User: The target is the co-chaperone protein HscB homolog from a Gammaproteobacteria bacterium: MNHFELFGLPQRYELDIDRLTEQYRELQRTFHPDKFANASALERRLSVQRAAQINEAFHTLKQPIERARYLLELHGIDVDSDSSRVDQAFLLEQMELREALADIRNHSNPVVALEELTADIRQRMETIVQQLGEQFQDASERSLSAARENVDKLMFLNRIQREADEIYDELLGY

The starting design is a 63-residue minibinder: DDDDDDDDDDDDDDARAELVAFLFDEFFARVIAAIQSGGGDPDDDIDELFRDFLRSLRRALQR

A model of the two together, with the target as the first chain:
């Protein structure tokens, strides 16, 4: 039973997040260890195992990057390789984003500049997420190879976004 | 059976544990199906499944 089957969802990248959350809440309510507090030690261990399974499946499907990685694994594609397959144009784009981030404190209005950079990063990530939906729907060997590359792009953008969030917190703290 | 060395071990405890695990897995599968069916109130269906599980467990563990 895979994570999609656990929550009664179609195996595709685009998900109904409200349905996922509803299915998760019902399963978690039923198998929460508190429901088995007065049960035998074996029943409590079984409830803990099922609660952990439900939590892992939910967090995997809820997160756009982890969902895409999981779908690639279901298609037999190794996502734990260290080799990056992103093209040169994307790498140059990433260098430009990192340079903009490094220079943020030199702007006349660093908070506004960072908000604009963050909005740009989010828009780039949304474009890739839309492409992933199409690529997993097609599910050809070529589309899955492109999806594998897009997962790497999302991971790079997500890392830059986290760095931007840290700087944003620092700017507001002063 | 050819495994005489195991005749005196905790066969009843092992069989009991296997039965509890089986009944728990059946309960888990039925709860999943009830939540996914979409018909009616799943909370009422789940409460009935839980009571059925507890009854089955009690019967299976009586000696």

How does it sit?

Reply: Two binder helices lie against a mostly helical site. On the first, F24, F27, F28 and V31 gather around target F31, while I32, I35 and Q36 reach toward target L6 and L27. The second helix meets target E26, R29, T30 and F36. Every structure and outcome here is computed, and none of these binders has been made or measured.

User: The first step is F27H/F28E/D43S. What happens?

Reply: Binder F27 touches target F31, F28 contacts target L6, F31, R50 and I54, and D43 pairs with target R29 near the like-charged E26. Predicted binding is far weaker, with no reliable pose. Putting a charge among hydrophobic residues is a plausible cause, though the three edits cannot be separated.

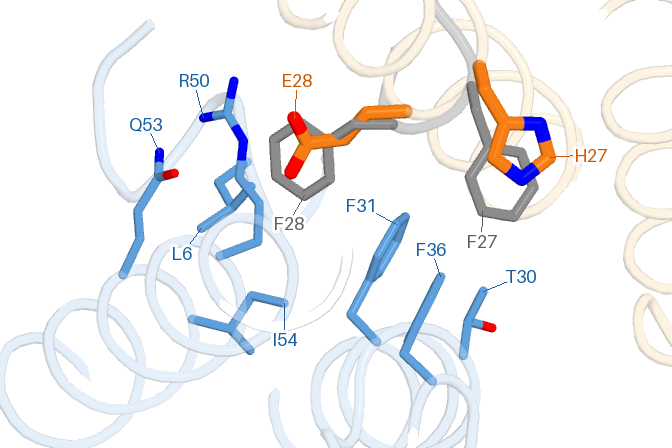
F28E and F27H overlaid on the earlier pose near target L6, F31 and I54, with old side chains gray, new ones orange and target residues blue. The close-ups each come from a single predicted structure, whose polar contacts are dashed; the text counts only contacts that most of the models share.

User: What about F24D/F28M?

Reply: Besides changing F28, this replaces the ring nestled among target F31, F36, L46, S47 and R50. It ranks far lower, and its placement is uncertain. Aspartate is costly to bury and methionine lacks a flat aromatic face, so either could contribute.

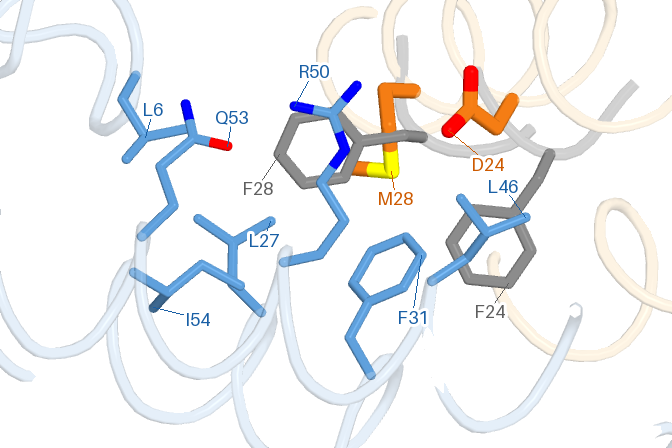
F24D and F28M superimposed on the earlier pose, with target L6, F31, L46 and R50.

User: And F24M/I32E?

Reply: F24 changes again, along with I32, which rests against target M1 and L6. The pair is predicted to be strongly deleterious, and no dependable pose emerges. Both the lost ring and an acid facing nonpolar side chains are suspects.

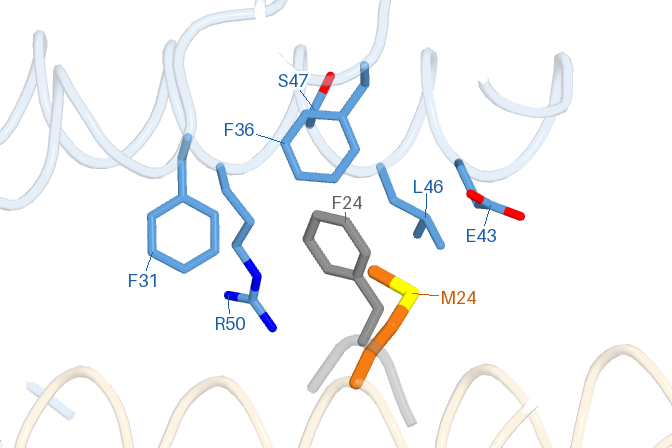
F24M on the earlier pose, among target F31, F36, L46 and S47.

User: How does D25E/F27R fare?

Reply: Binder D25 forms a salt bridge with target R50, and F27 leans on target F31. The variant ranks much worse and cannot be placed with confidence. Glutamate keeps the negative charge, so replacing a ring with arginine seems the likelier problem, though neither edit is isolated.

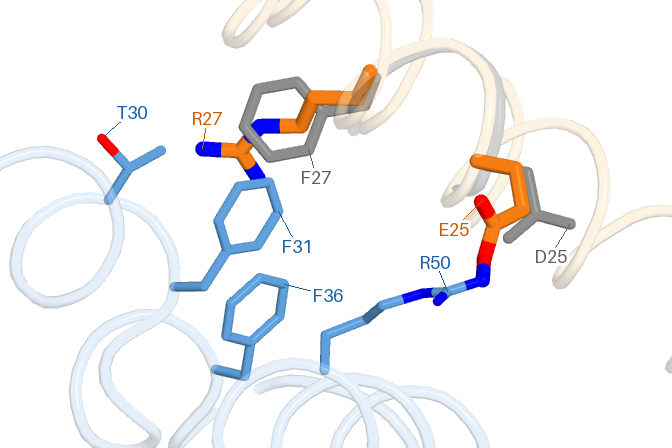
F27R and D25E with target T30, F31, F36 and R50.

User: What does I35V do?

Reply: Binder I35 lies against target Q23, E26 and L27. The edit is predicted to be beneficial, and this design becomes the current lead. Valine keeps those neighbors, and its backbone gains a hydrogen bond to target Q23. Being one carbon smaller, it may let the helix settle closer.

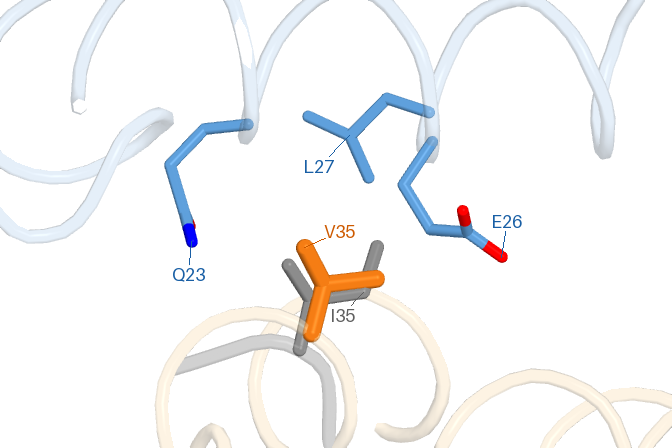
I35V beside target Q23, E26 and L27.

User: Next is V20L, on that design.

Reply: Binder V20 touches target L42. With leucine, predicted binding is weaker, so valine stays. The longer side chain reaches target E43 and L46 as well, so the contacts do not explain the drop. Touching more of the target does not guarantee a better fit.

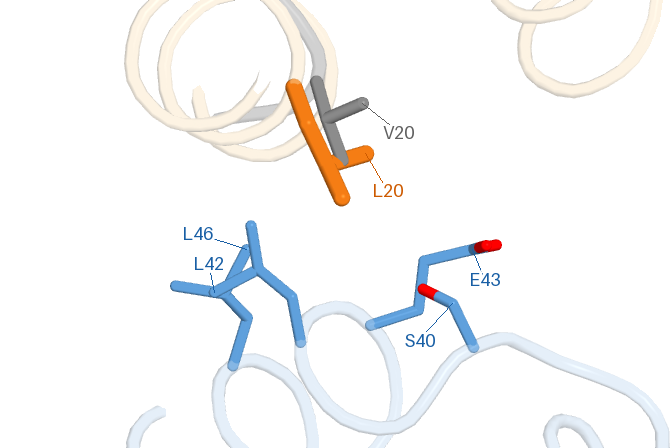
V20L near target L42, E43 and L46.

User: What about Q36F?

Reply: Binder Q36 hydrogen bonds to the backbone of target E5 and L6 and lies against F7 and G8, while its own backbone bonds to target R19. The edit is expected to hurt badly, leaving no trustworthy pose. A rigid ring may be too bulky this close to the target's backbone.

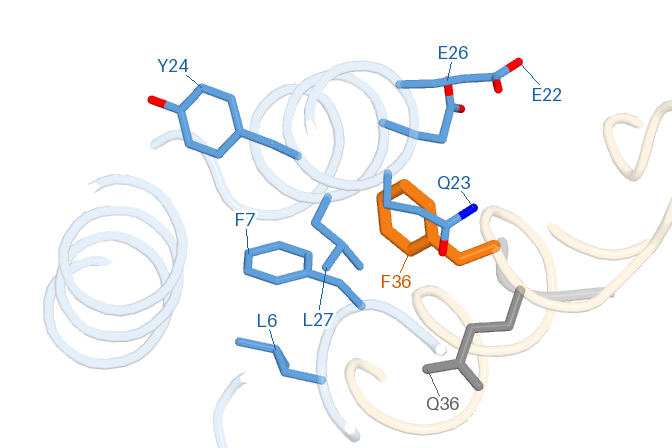
Q36F overlaid on the earlier pose, near target L6, F7, Q23 and L27.

User: And F24I alone?

Reply: Binder F24 still occupies the hollow between target F31, F36 and L46. Isoleucine ranks far lower, with no settled binding position. Being hydrophobic is evidently not enough here, and a branched side chain probably cannot match the ring's fit against the target's phenylalanines.

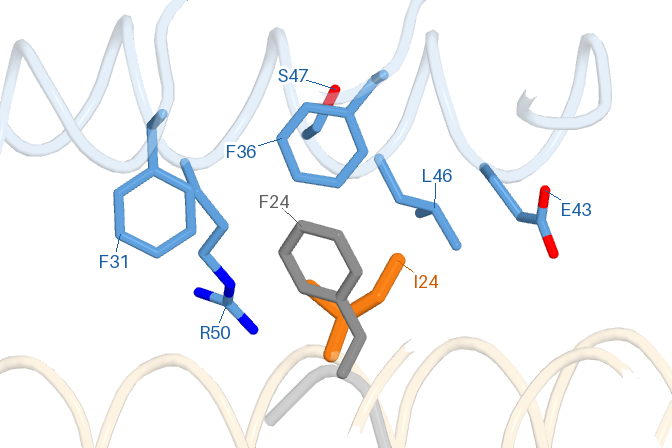
F24I among target F31, F36, L46 and S47.

User: What comes of Q36A/D44A/L49A?

Reply: Q36 makes the hydrogen bonds just described, while D44 and L49, on the second helix, have no lasting contact with the target. Predicted binding is much weaker and the pose is unreliable. The cause is unresolved, since residues away from the interface can still matter by supporting the binder's fold.

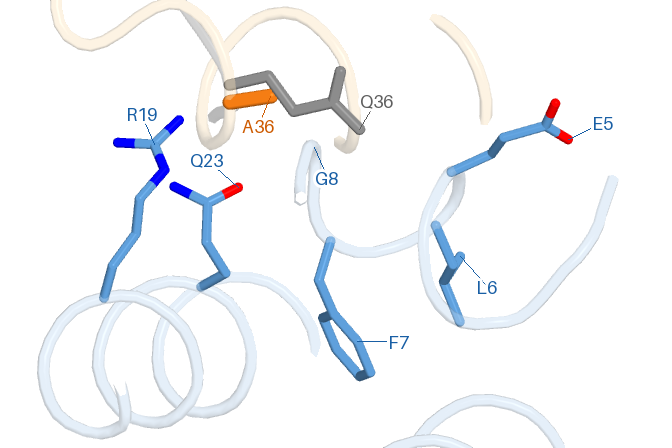
Q36A superimposed on the earlier pose, with target E5, L6, F7 and G8.

User: How about F24W/I32Y/Q36L?

Reply: These replace the ring by target F31 and F36, the contact with target M1 and L6, and the hydrogen bonds to the target's backbone. The combination ranks far worse, without a credible pose. Two of the new side chains are larger, so crowding is possible, but no single edit can be blamed.

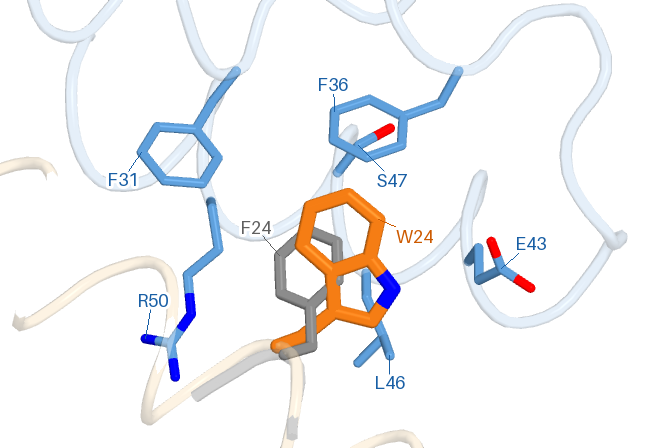
F24W on the earlier pose, near target F31, F36 and R50.

User: And F24W by itself?

Reply: Only the ring among target F31, F36, L46, S47 and R50 changes. This is predicted to be strongly deleterious, again with no clear placement, so it could account for the previous result. Tryptophan is aromatic but larger, which suggests that the hollow suits phenylalanine's particular size and shape.

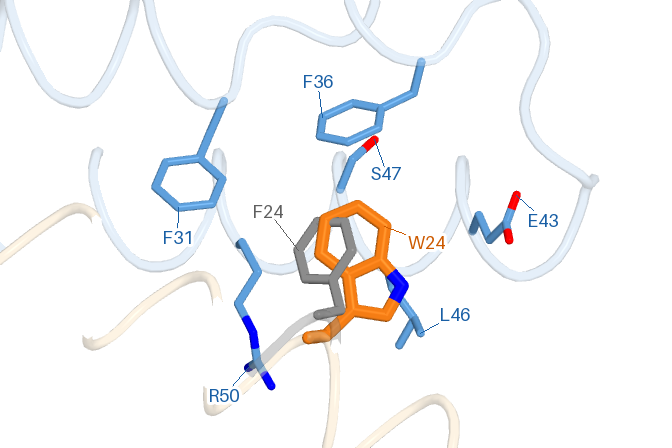
F24W with target F31, F36, L46 and S47.

User: What does I32L/F50R do?

Reply: Binder I32 contacts target M1 and L6, and binder F50 contacts target F36. The pair ranks higher, and both edits join the current lead. L32 now meets target M1 and L27, while the binder's new R50 hydrogen bonds to the backbone of target T30. Leucine may fit the nonpolar patch better, and arginine is long enough to reach a backbone carbonyl, but their shares of the gain are unknown.

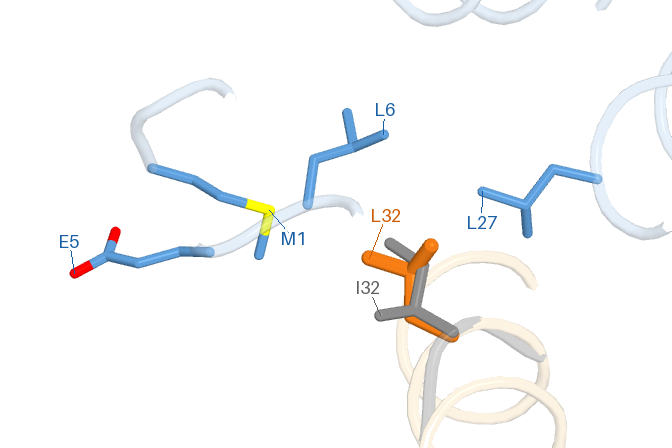
I32L near target M1, L6 and L27.

User: Next comes A21S/L32E/L57I.

Reply: Binder A21 grazes target L46, L32 sits against target M1 and L27, and L57 touches target E43. Predicted binding is far weaker, with no dependable pose. Glutamate again faces a nonpolar patch from position 32, but again it comes with other edits.

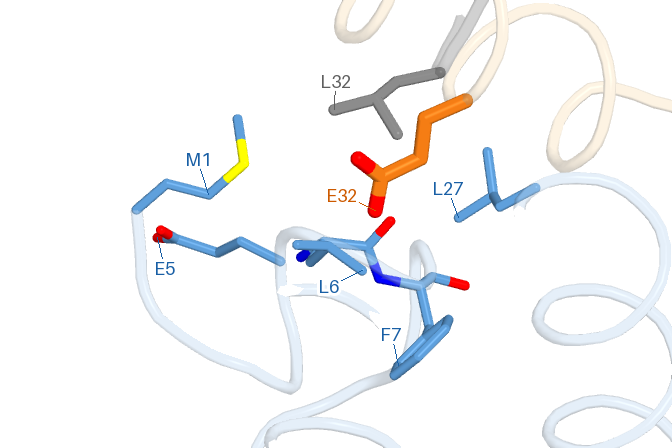
L32E overlaid on the earlier pose, with target M1, L6 and L27.

User: What about A21S alone?

Reply: This adds a hydroxyl to the alanine that brushes target L46. It ranks far lower, so the previous drop need not come from L32E. Serine only skims target R50, and binder V35 loses its backbone hydrogen bond to target Q23. These small changes do not readily explain so large an effect.

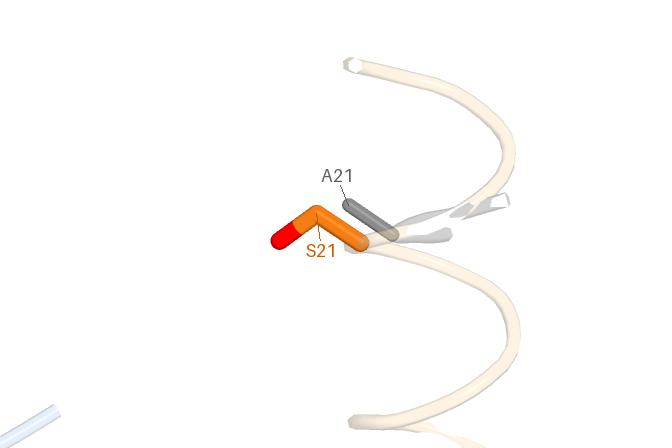
A21S, with the old binder laid onto the new pose and no target residue near enough to draw.

User: And A21T/S37A/F53Y?

Reply: Binder A21 has its light contact with target L46, S37 has no steady partner, and F53 just reaches target E43. The set is expected to help, and all three edits enter the current lead. T21 packs against target L46, perhaps through the methyl group that serine lacks, and the hydroxyl of Y53 hydrogen bonds to target E43. A37 stays off the target. Credit cannot be divided, and V35 loses its bond to target Q23 here too, so that bond looks dispensable.

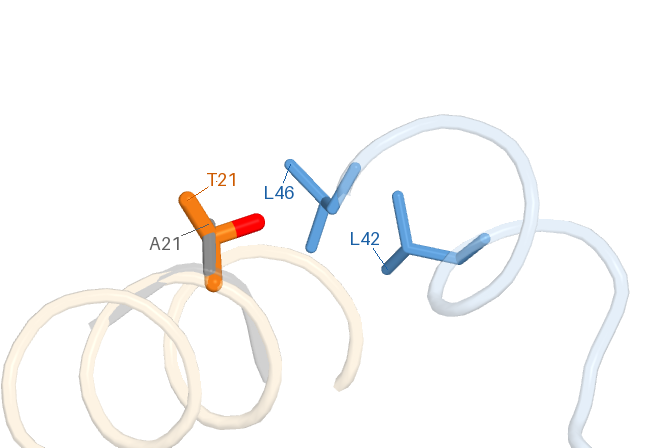
A21T beside target L42 and L46.

User: How does D3S/Q36A/L57V fare?

Reply: Binder D3 is in a loop with no steady target contact, Q36 bonds to target E5, L6 and R19, and L57 now only brushes target E43. The result is predicted to be neutral, so the current lead stands. A36 gives up the hydrogen bonds and lightly touches target F7, G8, R19 and Q23, while S3 and V57 change no contacts. Binder V20 gains contact with target E43, and the backbone of V35 bonds to target R19, which may compensate. Alanine is thus tolerated in this setting, hinting that D44A or L49A contributed to the earlier drop.

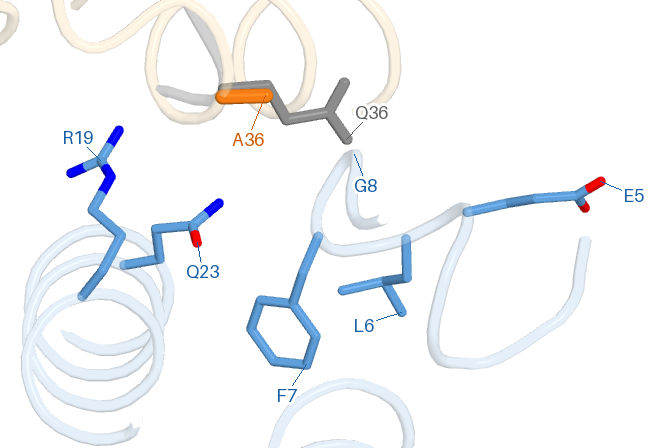
Q36A near target E5, L6, F7, G8 and R19.

User: What about P42M?

Reply: Binder P42 rests on target E26. Methionine ranks about the same, so proline stays. It touches the same residue, and the longer side chain seems to add nothing useful.

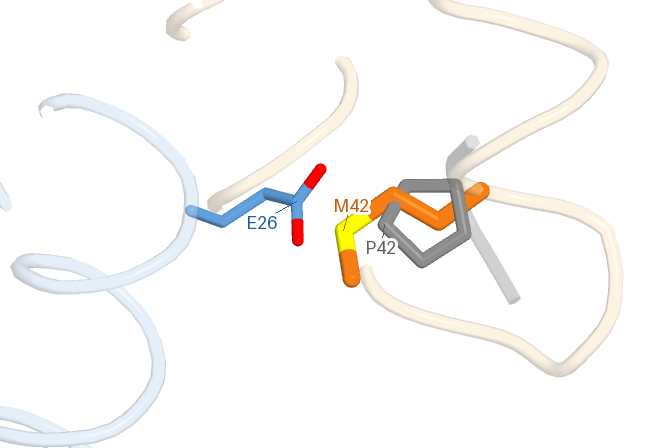
P42M beside target E26.

User: Which design ranks best overall?

Reply: The current lead, carrying A21T/I32L/I35V/S37A/F50R/F53Y, ranks far better than the start and has a confidently predicted interface: DDDDDDDDDDDDDDARAELVTFLFDEFFARVLAAVQAGGGDPDDDIDELRRDYLRSLRRALQR

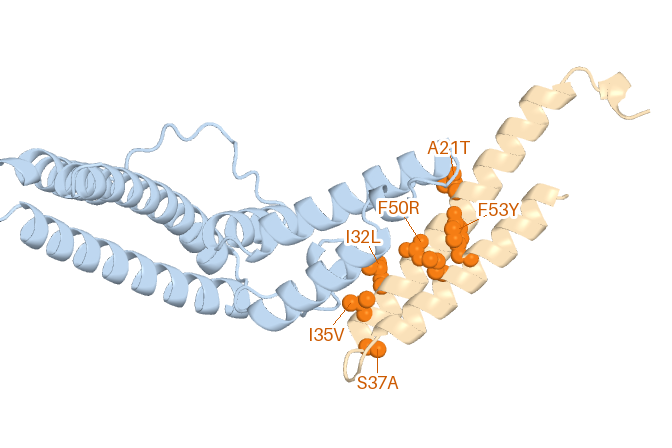
The whole final complex, with the target pale blue, the binder pale orange and side chains that differ from the start as orange spheres.

User: What does this target want from a binder?

Reply: The predictions favor a hydrophobic core around target F31, made of binder F24, F27, F28 and V31. The evidence is clearest for phenylalanine at 24, where isoleucine and tryptophan each rank far lower. F27 and F28 look worth keeping too, though they change only alongside other edits. Nearby, the predictions favor modest aliphatic side chains: valine at 20 and 35, and leucine at 32 against target M1, L6 and L27.

Around that core, the best design has salt bridges from binder D25 to target R50 and from binder D43 to target R29. Binder Q36 and R50 hydrogen bond to the target's backbone, Y53 bonds to target E43, and T21 packs against target L46. The support for L32, R50, T21 and Y53 comes from combined edits.

The predictions argue against phenylalanine at 36, serine at 21 and leucine at 20. They also suggest, less directly, keeping charged side chains out of binder positions 24, 27, 28 and 32.